This site on a Clostridium zinc ribbon domain-containing protein mixes oily and charged side chains across a β-sheet and a neighbouring helix. A binder must cover the oily surface without stranding charges away from water. Here the candidate is a helical minibinder of 89 residues.

Target: MFCKACGKEVGDEDSFCKYCGKQLKEVEKDYTISYKILWYDMCYFGNREKIKEKGSFISTIKVSSMNKLDASSKAMYKIKEIYNDIYSNYHWREWNYIIMCIY

Starting binder: MENFDPKDPDDVARVIARVDADDPASQDRMFEFLMSQAGVRLTRRALRHWRFESKVLRRDARRMGMSDDQTREALVLLGLQLVGEFAAQ

Predicted structure:
């Protein structure tokens, strides 16, 4: 097989390119993702809408994944699953998330 | 780079390497690049939204003690997130 980063021929069993160090095999690793939740409690009065309260907090989630990008995707789905479920009973609460760190 | 695939870790890593954690202009150019590669129209509203969110992220990164590498990663992930949101509008 050939390394995509440097183009040199490498062994099919190699985990890393011996010439440039690029990872050749994806290996599952445990990632910890630190993320921020932002939430807004809306006050609806007639046809008016106003933020009654807002806040944010940092939390973490662990995923097993082949790389950081895949880990962020898995984290996104899990974060949405958790907070859609929690906040679905709060019709007045809007929320969003931001990935901060992957380590 | 002409053939950016947001699902390819190598392409994303190259974008991260181009971003300067201390230069908002480089971060804005990265966001414009991601929008262009996704075929999403870069409106003034989208650019204002990106500038606001990235400023908040930079502030949070400093408060959390994030490294420059971590900050660049977070900014690119934020850009990809917003591009996806704007593409769905």
């Amino acid at each position: 097989m050939f390394c995509k980063a440097c183009g040199k021929e490498v062994g099919d069993e190699d985990s890393f390119c011996k010439y440039c160090g690029k990872q050749l095999k994806e290996v599952e690793k445990d990632y910890t993702i630190s993320y921020k939740i932002l939430w807004y409690d809306m006050c609806y009065f007639g046809n008016r809408e106003k933020i009654k309260e807002k806040g944010s907090f940092i939390s973490t989630i662990k995923v097993s994944s082949m790389n950081k990008l895949d880990a962020s995707s898995k984290a996104m789905y899990k974060i949405k699953e958790i907070y859609n479920d929690i906040y679905s009973n709060y019709h007045w609460r809007e929320w969003n998330y931001i990935i901060m760190c992957i380590y | 780079m002409e053939n950016f695939d947001p699902k390819d870790p190598d392409d994303v890593a190259r974008v991260i390497a181009r971003v300067d954690a201390d230069d908002p202009a480089s971060q804005d150019r990265m966001f414009e690049f991601l929008m262009s590669q996704a075929g999403v129209r870069l409106t003034r509203r989208a650019l204002r939204h990106w500038r606001f969110e990235s400023k908040v992220l930079r502030r949070d990164a400093r408060r959390m003690g994030m490294s420059d590498d971590q900050t660049r990663e977070a900014l690119v992930l934020l850009g990809l997130q917003l591009v996806g949101e704007f593409a769905a509008q």

All structures and outcomes are computed, and none has been checked by experiment. Each trial changes binder residues in the parent sequence, meaning the best design so far, which is replaced only when a trial improves on it.

## Trial 1

Is Lys7→Asn bad news for predicted binding?

Result: No, neither good nor bad. Either side chain only grazes target Leu69 from this loop, so the charge seems dispensable.

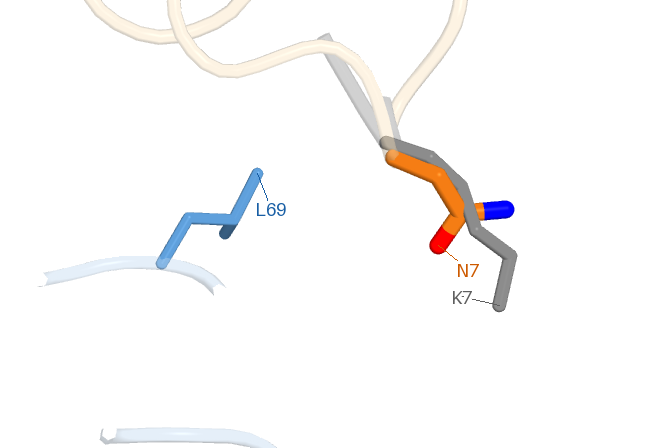
Lys7→Asn near target Leu69, with the old side chain gray, the new one orange and target residues blue. Each close-up shows one of several predicted models, with close polar atoms joined by dashes; the discussion ignores those that don't recur across predictions.

## Trial 2

Would Lys7→Leu/Met66→Val alter predicted binding?

Result: Yes, it is far weaker, and the complex cannot be modelled reliably. Loop residue Met66 rests against target Met100 and Cys101, which a shorter valine may not reach. Position 7 tolerates asparagine, making Val66 the likelier cause, though Leu7 is not ruled out.

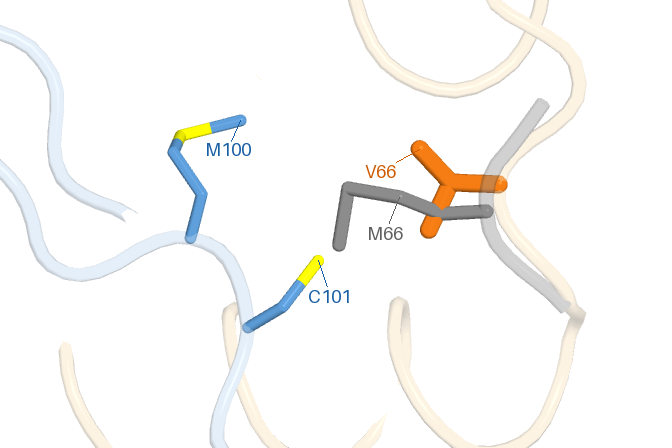
Overlay of Met66→Val beside target Met100 and Cys101.

## Trial 3

Can Glu73→Asn be regarded as beneficial?

Result: No, it is predicted to be highly detrimental, leaving no dependable placement. Glu73, in helix 4, forms a salt bridge with target Lys68. Asparagine is shorter and neutral, so losing that pairing probably explains the drop.

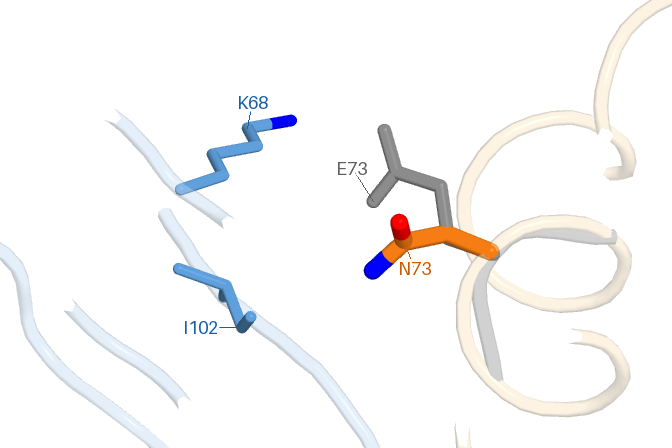
Overlay of Glu73→Asn beside target Lys68 and Ile102.

## Trial 4

Is Leu77→Arg/Glu85→Ala bad news?

Result: Yes, very bad for predicted binding, with no trustworthy complex. In helix 4, Leu77 nestles against target Ser72 and Ile99, while Glu85 only skims target Asn96. Burying arginine's charge may be costly, but neither change is tested alone.

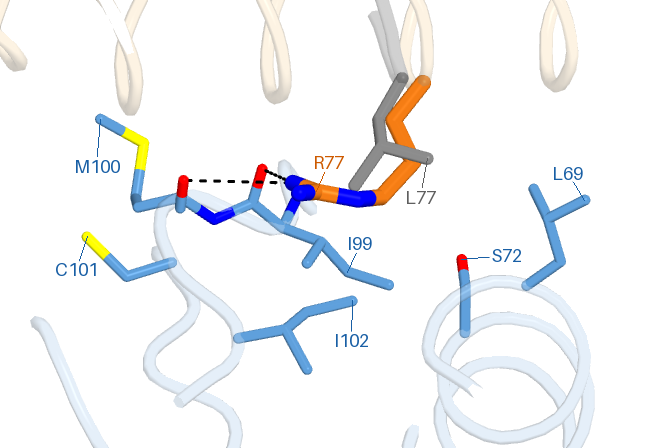
Leu77→Arg among target Leu69, Ser72 and Ile99.

## Trial 5

Would Pro6→Val make the binder hold the target differently?

Result: Yes, more weakly in the prediction. Both residues just brush target Leu69 from the opening loop, so the contacts do not explain the loss.

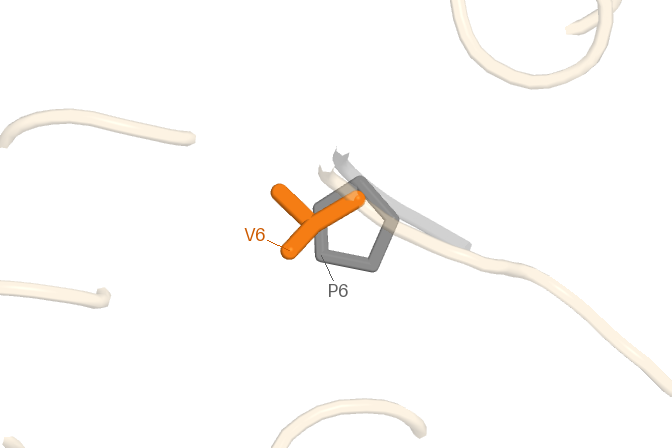
Pro6→Val, with no target residue close enough to draw.

## Trial 6

Does Glu73→Tyr/Gln81→Thr benefit engagement?

Result: No, predicted binding is far worse. Tyr73 gives up the bridge to target Lys68 and scarcely reaches target Met100 and Cys101. Gln81, also in helix 4, lies against target Tyr97 and hydrogen-bonds to its backbone, whereas Thr81 meets target Ser72 and Met76. The binder shifts, and its Pro9 leaves target Asn67 and Leu69. Either lost polar contact could contribute.

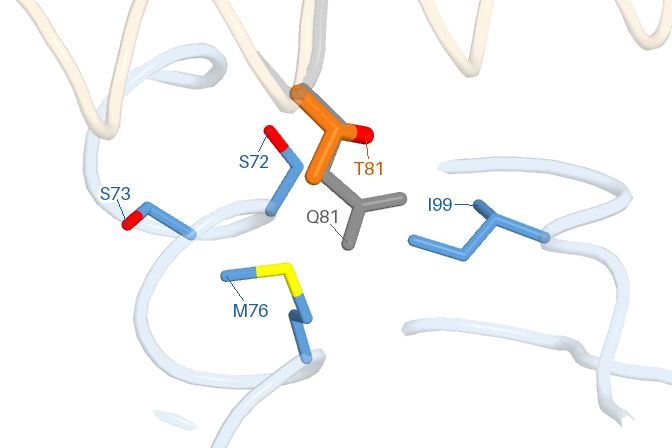
Overlay of Gln81→Thr near target Ser72, Met76 and Ile99.

## Trial 7

Is Asp10→Asn/Leu77→Met bad news for the modelled interface?

Result: Yes, very bad. In helix 1, Asn10 loses aspartate's salt bridge with target Lys22. Met77 leans on target Leu69 instead of Ser72 and Ile99. Position 77 may need leucine's shape as well as its oiliness, though this trial cannot separate the changes.

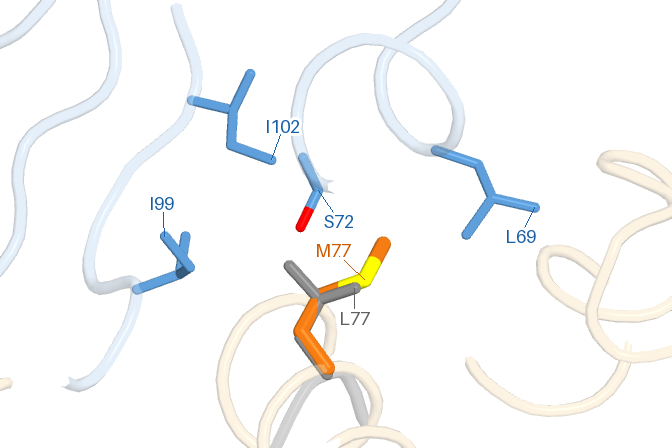
Leu77→Met among target Leu69, Ser72 and Ile99.

## Trial 8

Would Ser26→Asp alter predicted binding?

Result: Yes, it is weaker. Neither residue makes lasting contact with the target from helix 2, so any effect of the added charge is presumably indirect.

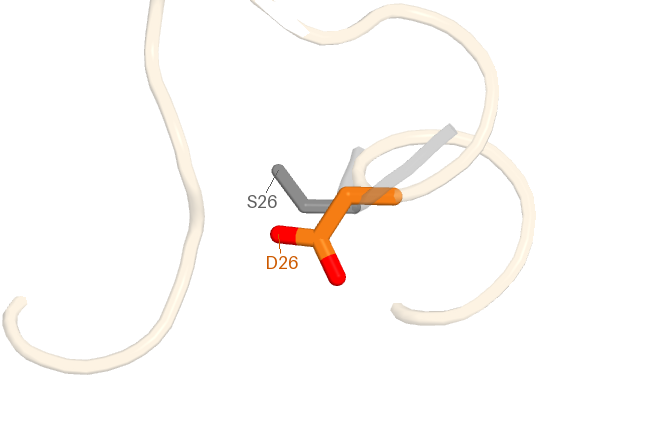
Ser26→Asp, with no target residue close enough to draw.

## Trial 9

Can His49→Arg be regarded as beneficial?

Result: Yes, predicted binding improves, and this becomes the parent sequence. Histidine makes no steady contact from helix 3, but the longer arginine hydrogen-bonds to target Tyr40. Binder Arg48 gains a salt bridge with target Glu49, and binder Phe52 settles against target Tyr40, although binder Pro9 leaves target Asn67. The extra reach seems to draw this helix onto the sheet.

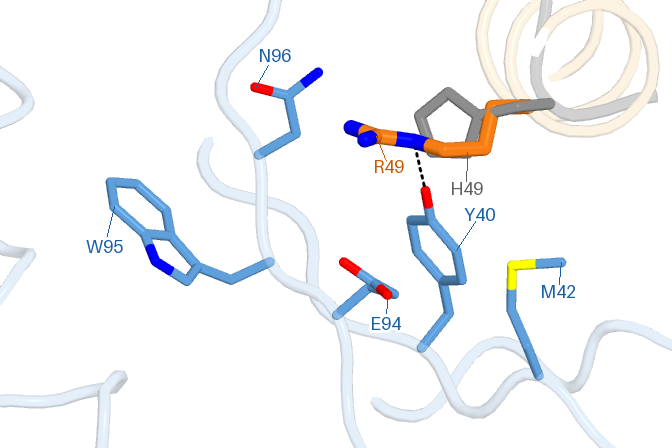
Overlay of His49→Arg near target Tyr40, Met42 and Glu94.

## Trial 10

Is Glu73→Met/Leu78→Glu bad news?

Result: Yes, predicted binding is far worse, with no reliable placement. Methionine cannot pair with target Lys68, and Glu78 puts a charge in helix 4 where leucine grazes target Ile98. Trial 3 suggests that losing Glu73 could suffice.

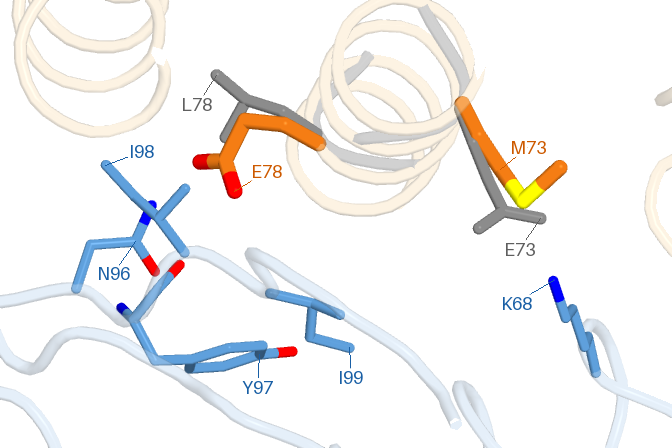
Overlay of Glu73→Met/Leu78→Glu near target Lys68, Ile98 and Ile99.

## Trial 11

Would Leu57→Met change the predicted grip?

Result: Yes, it weakens. In helix 3, leucine covers target Ile98 and Met100, while methionine keeps only Met100. Binder Arg48 and Arg49 also lose their links to target Glu49 and Tyr40, despite small packing gains elsewhere. Covering Ile98 may help seat this helix.

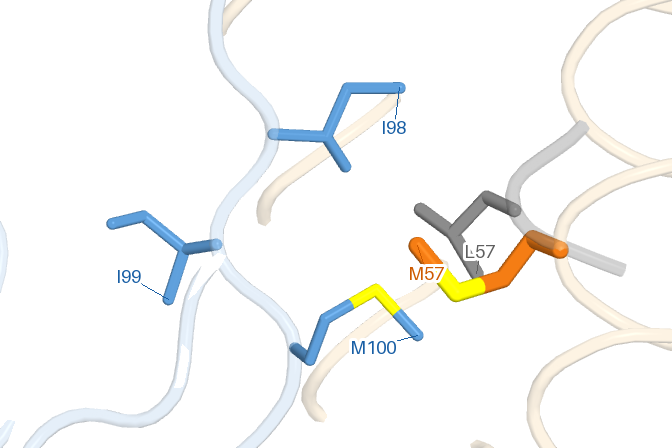
Leu57→Met beside target Ile98 and Met100.

## Trial 12

Does Ala74→Leu benefit engagement?

Result: No, it is predicted to be highly detrimental, and no convincing complex forms. Ala74, in helix 4, sits against target Met100, probably with no room for a larger side chain.

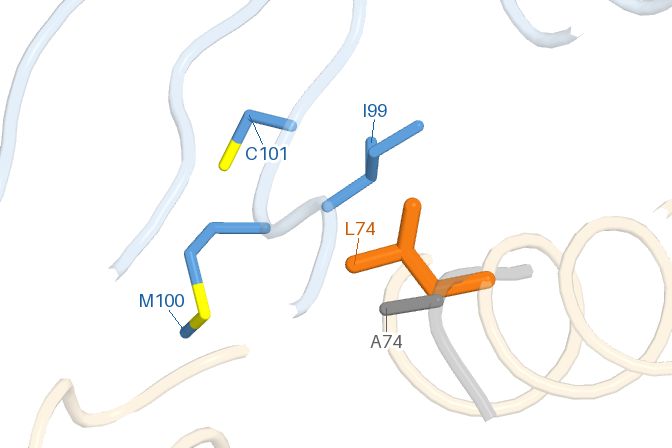
Ala74→Leu beside target Ile99, Met100 and Cys101.

## Trial 13

Is Val12→Thr/Gln81→Ile bad news for predicted binding?

Result: Yes, very bad, and the binder's position becomes uncertain. Threonine adds polarity in helix 1 where valine meets oily target Leu69. Isoleucine cannot make Gln81's hydrogen bonds to target Asn96 and the Tyr97 backbone. Either change could be responsible.

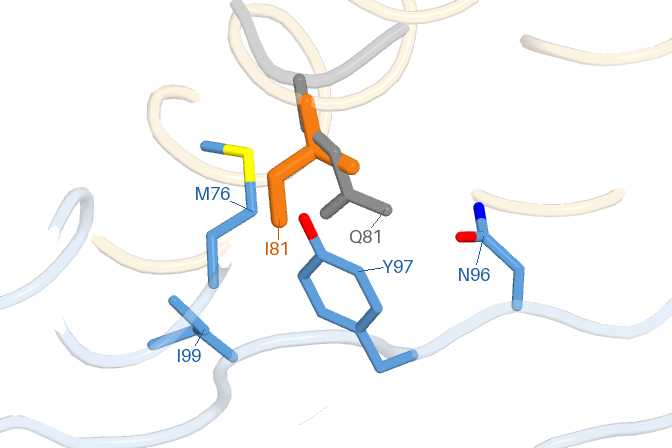
Overlay of Gln81→Ile near target Met76, Asn96 and Tyr97.

## Trial 14

Would Asp10→Glu alter predicted binding?

Result: No, essentially not. Glutamate keeps the charge but loses the salt bridge with target Lys22. That bridge therefore seems expendable, which points toward Met77 as the trouble in trial 7.

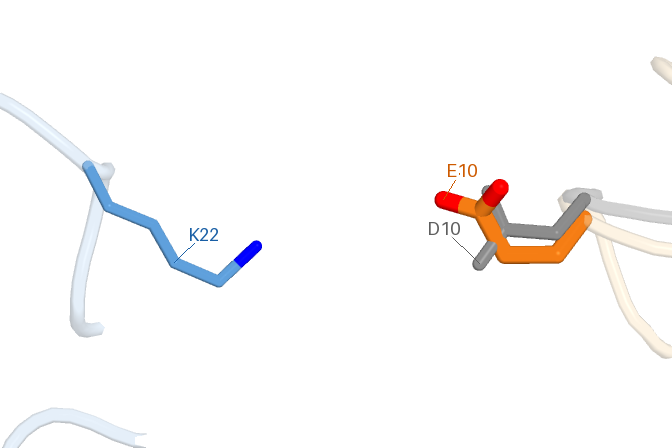
Asp10→Glu near target Lys22.

## Trial 15

Can Glu53→Leu/Glu85→Gln be regarded as beneficial?

Result: Yes, predicted binding improves, and both changes enter the parent sequence. In helix 3, Leu53 trades glutamate's hydrogen bonds with target Tyr40 and Asn96 for snug contact with target Leu38, Asn96 and Ile98. Gln85 turns a glancing contact with target Asn96 into a hydrogen bond. Binder Arg49 leaves target Tyr40, lying against target Ile51 and forming salt bridges with target Glu49 and Glu94. Better oily coverage and less negative charge may both help, and neither change is isolated.

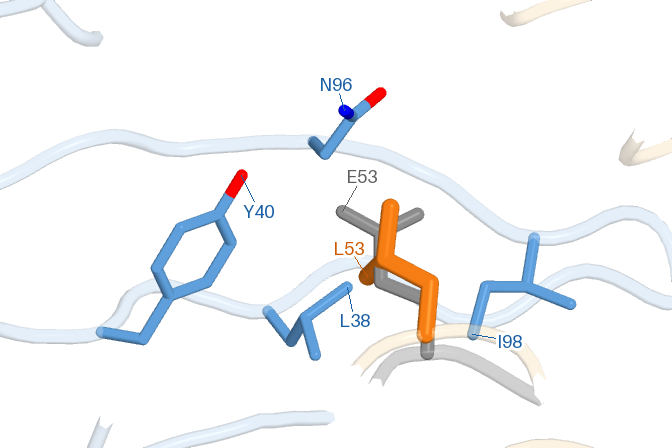
Glu53→Leu among target Leu38, Tyr40, Asn96 and Ile98.

## Trial 16

Is Pro6→Ser/Asp60→Asn bad news?

Result: No, neither good nor bad for predicted binding. Ser6 still brushes target Leu69, so proline itself seems unnecessary. In helix 3, Asn60 replaces a salt bridge to target Lys36 with a hydrogen bond and also meets target Met100, which may compensate.

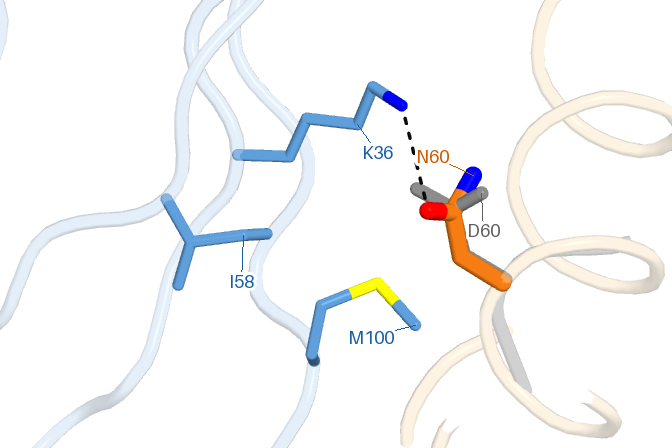
Asp60→Asn near target Lys36, Ile58 and Met100.

## Trial 17

Would Leu57→Phe/Leu80→Met alter predicted binding?

Result: No, it stays about level. Unlike methionine, Phe57 keeps both target Ile98 and Met100 covered, though binder Met64 and Ala74 lose touch with Met100. In helix 4, Met80 only skims target Leu69, as leucine does.

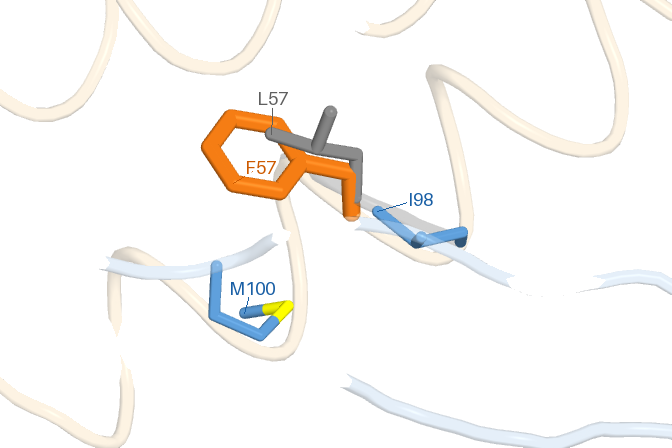
Leu57→Phe beside target Ile98 and Met100.

## Trial 18

Does Asp60→Glu benefit engagement?

Result: No, it is inconsequential in the prediction. Glutamate keeps the bridge to target Lys36 and extends to target Ile58 and Met100. Binder Arg48 also gains contacts with target Ile51 and the Glu49 backbone. Why these additions bring no benefit is unclear.

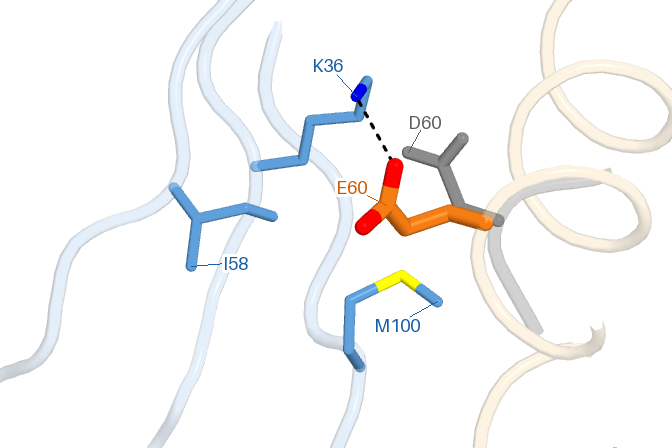
Asp60→Glu near target Lys36, Ile58 and Met100.

## Trial 19

Is Gln70→Leu bad news for predicted binding?

Result: No, neither good nor bad. From helix 4, glutamine grazes target Met100 and Cys101, and leucine only Met100, while binder Met64 loses its contact with that residue. Position 70 seems too peripheral for added oiliness to pay.

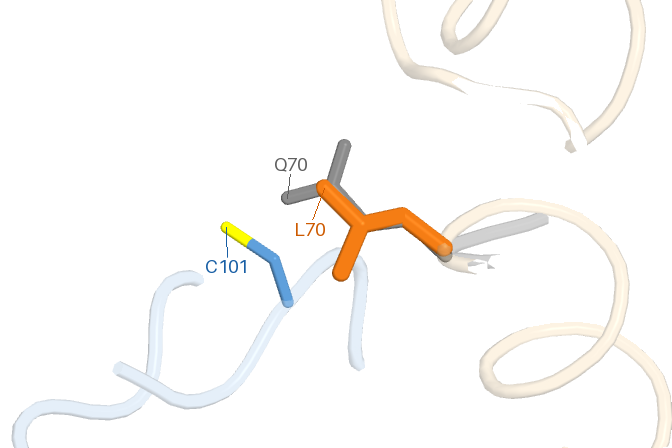
Gln70→Leu near target Cys101.

## What this target wants

The best design carries His49→Arg/Glu53→Leu/Glu85→Gln and is predicted to bind far better than the starting binder.

Final binder: MENFDPKDPDDVARVIARVDADDPASQDRMFEFLMSQAGVRLTRRALRRWRFLSKVLRRDARRMGMSDDQTREALVLLGLQLVGQFAAQ

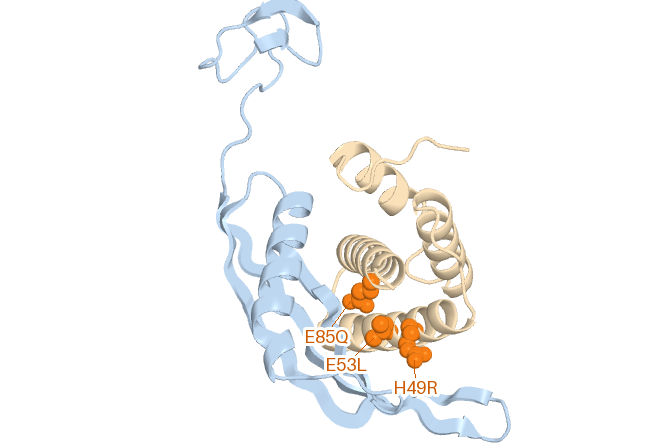
The final complex, with the target pale blue, the binder pale orange and the changed side chains as orange spheres.

Along helix 3, the predictions favor a long, positive side chain at binder position 49, facing target Glu49 and Glu94. They favor oily residues at 53 and 57 over target Leu38, Ile98 and Met100, with leucine or phenylalanine rather than methionine at 57. Binder position 60 accepts aspartate, glutamate or asparagine beside target Lys36.

Along helix 4, they favor glutamate at 73 for target Lys68 and a small alanine at 74 against target Met100. Evidence from paired changes also supports leucine at 77, hydrogen-bonding glutamines at 81 and 85 near target Asn96 and Tyr97, and methionine at loop position 66.

Binder positions 7, 10 and 70 tolerate the single changes tried, yet little contact is no guarantee of freedom, as Val6 and Asp26 show. Above all, the predictions favor avoiding neutral residues at 73, extra bulk at 74 and, less certainly, charge against the target's oily patch.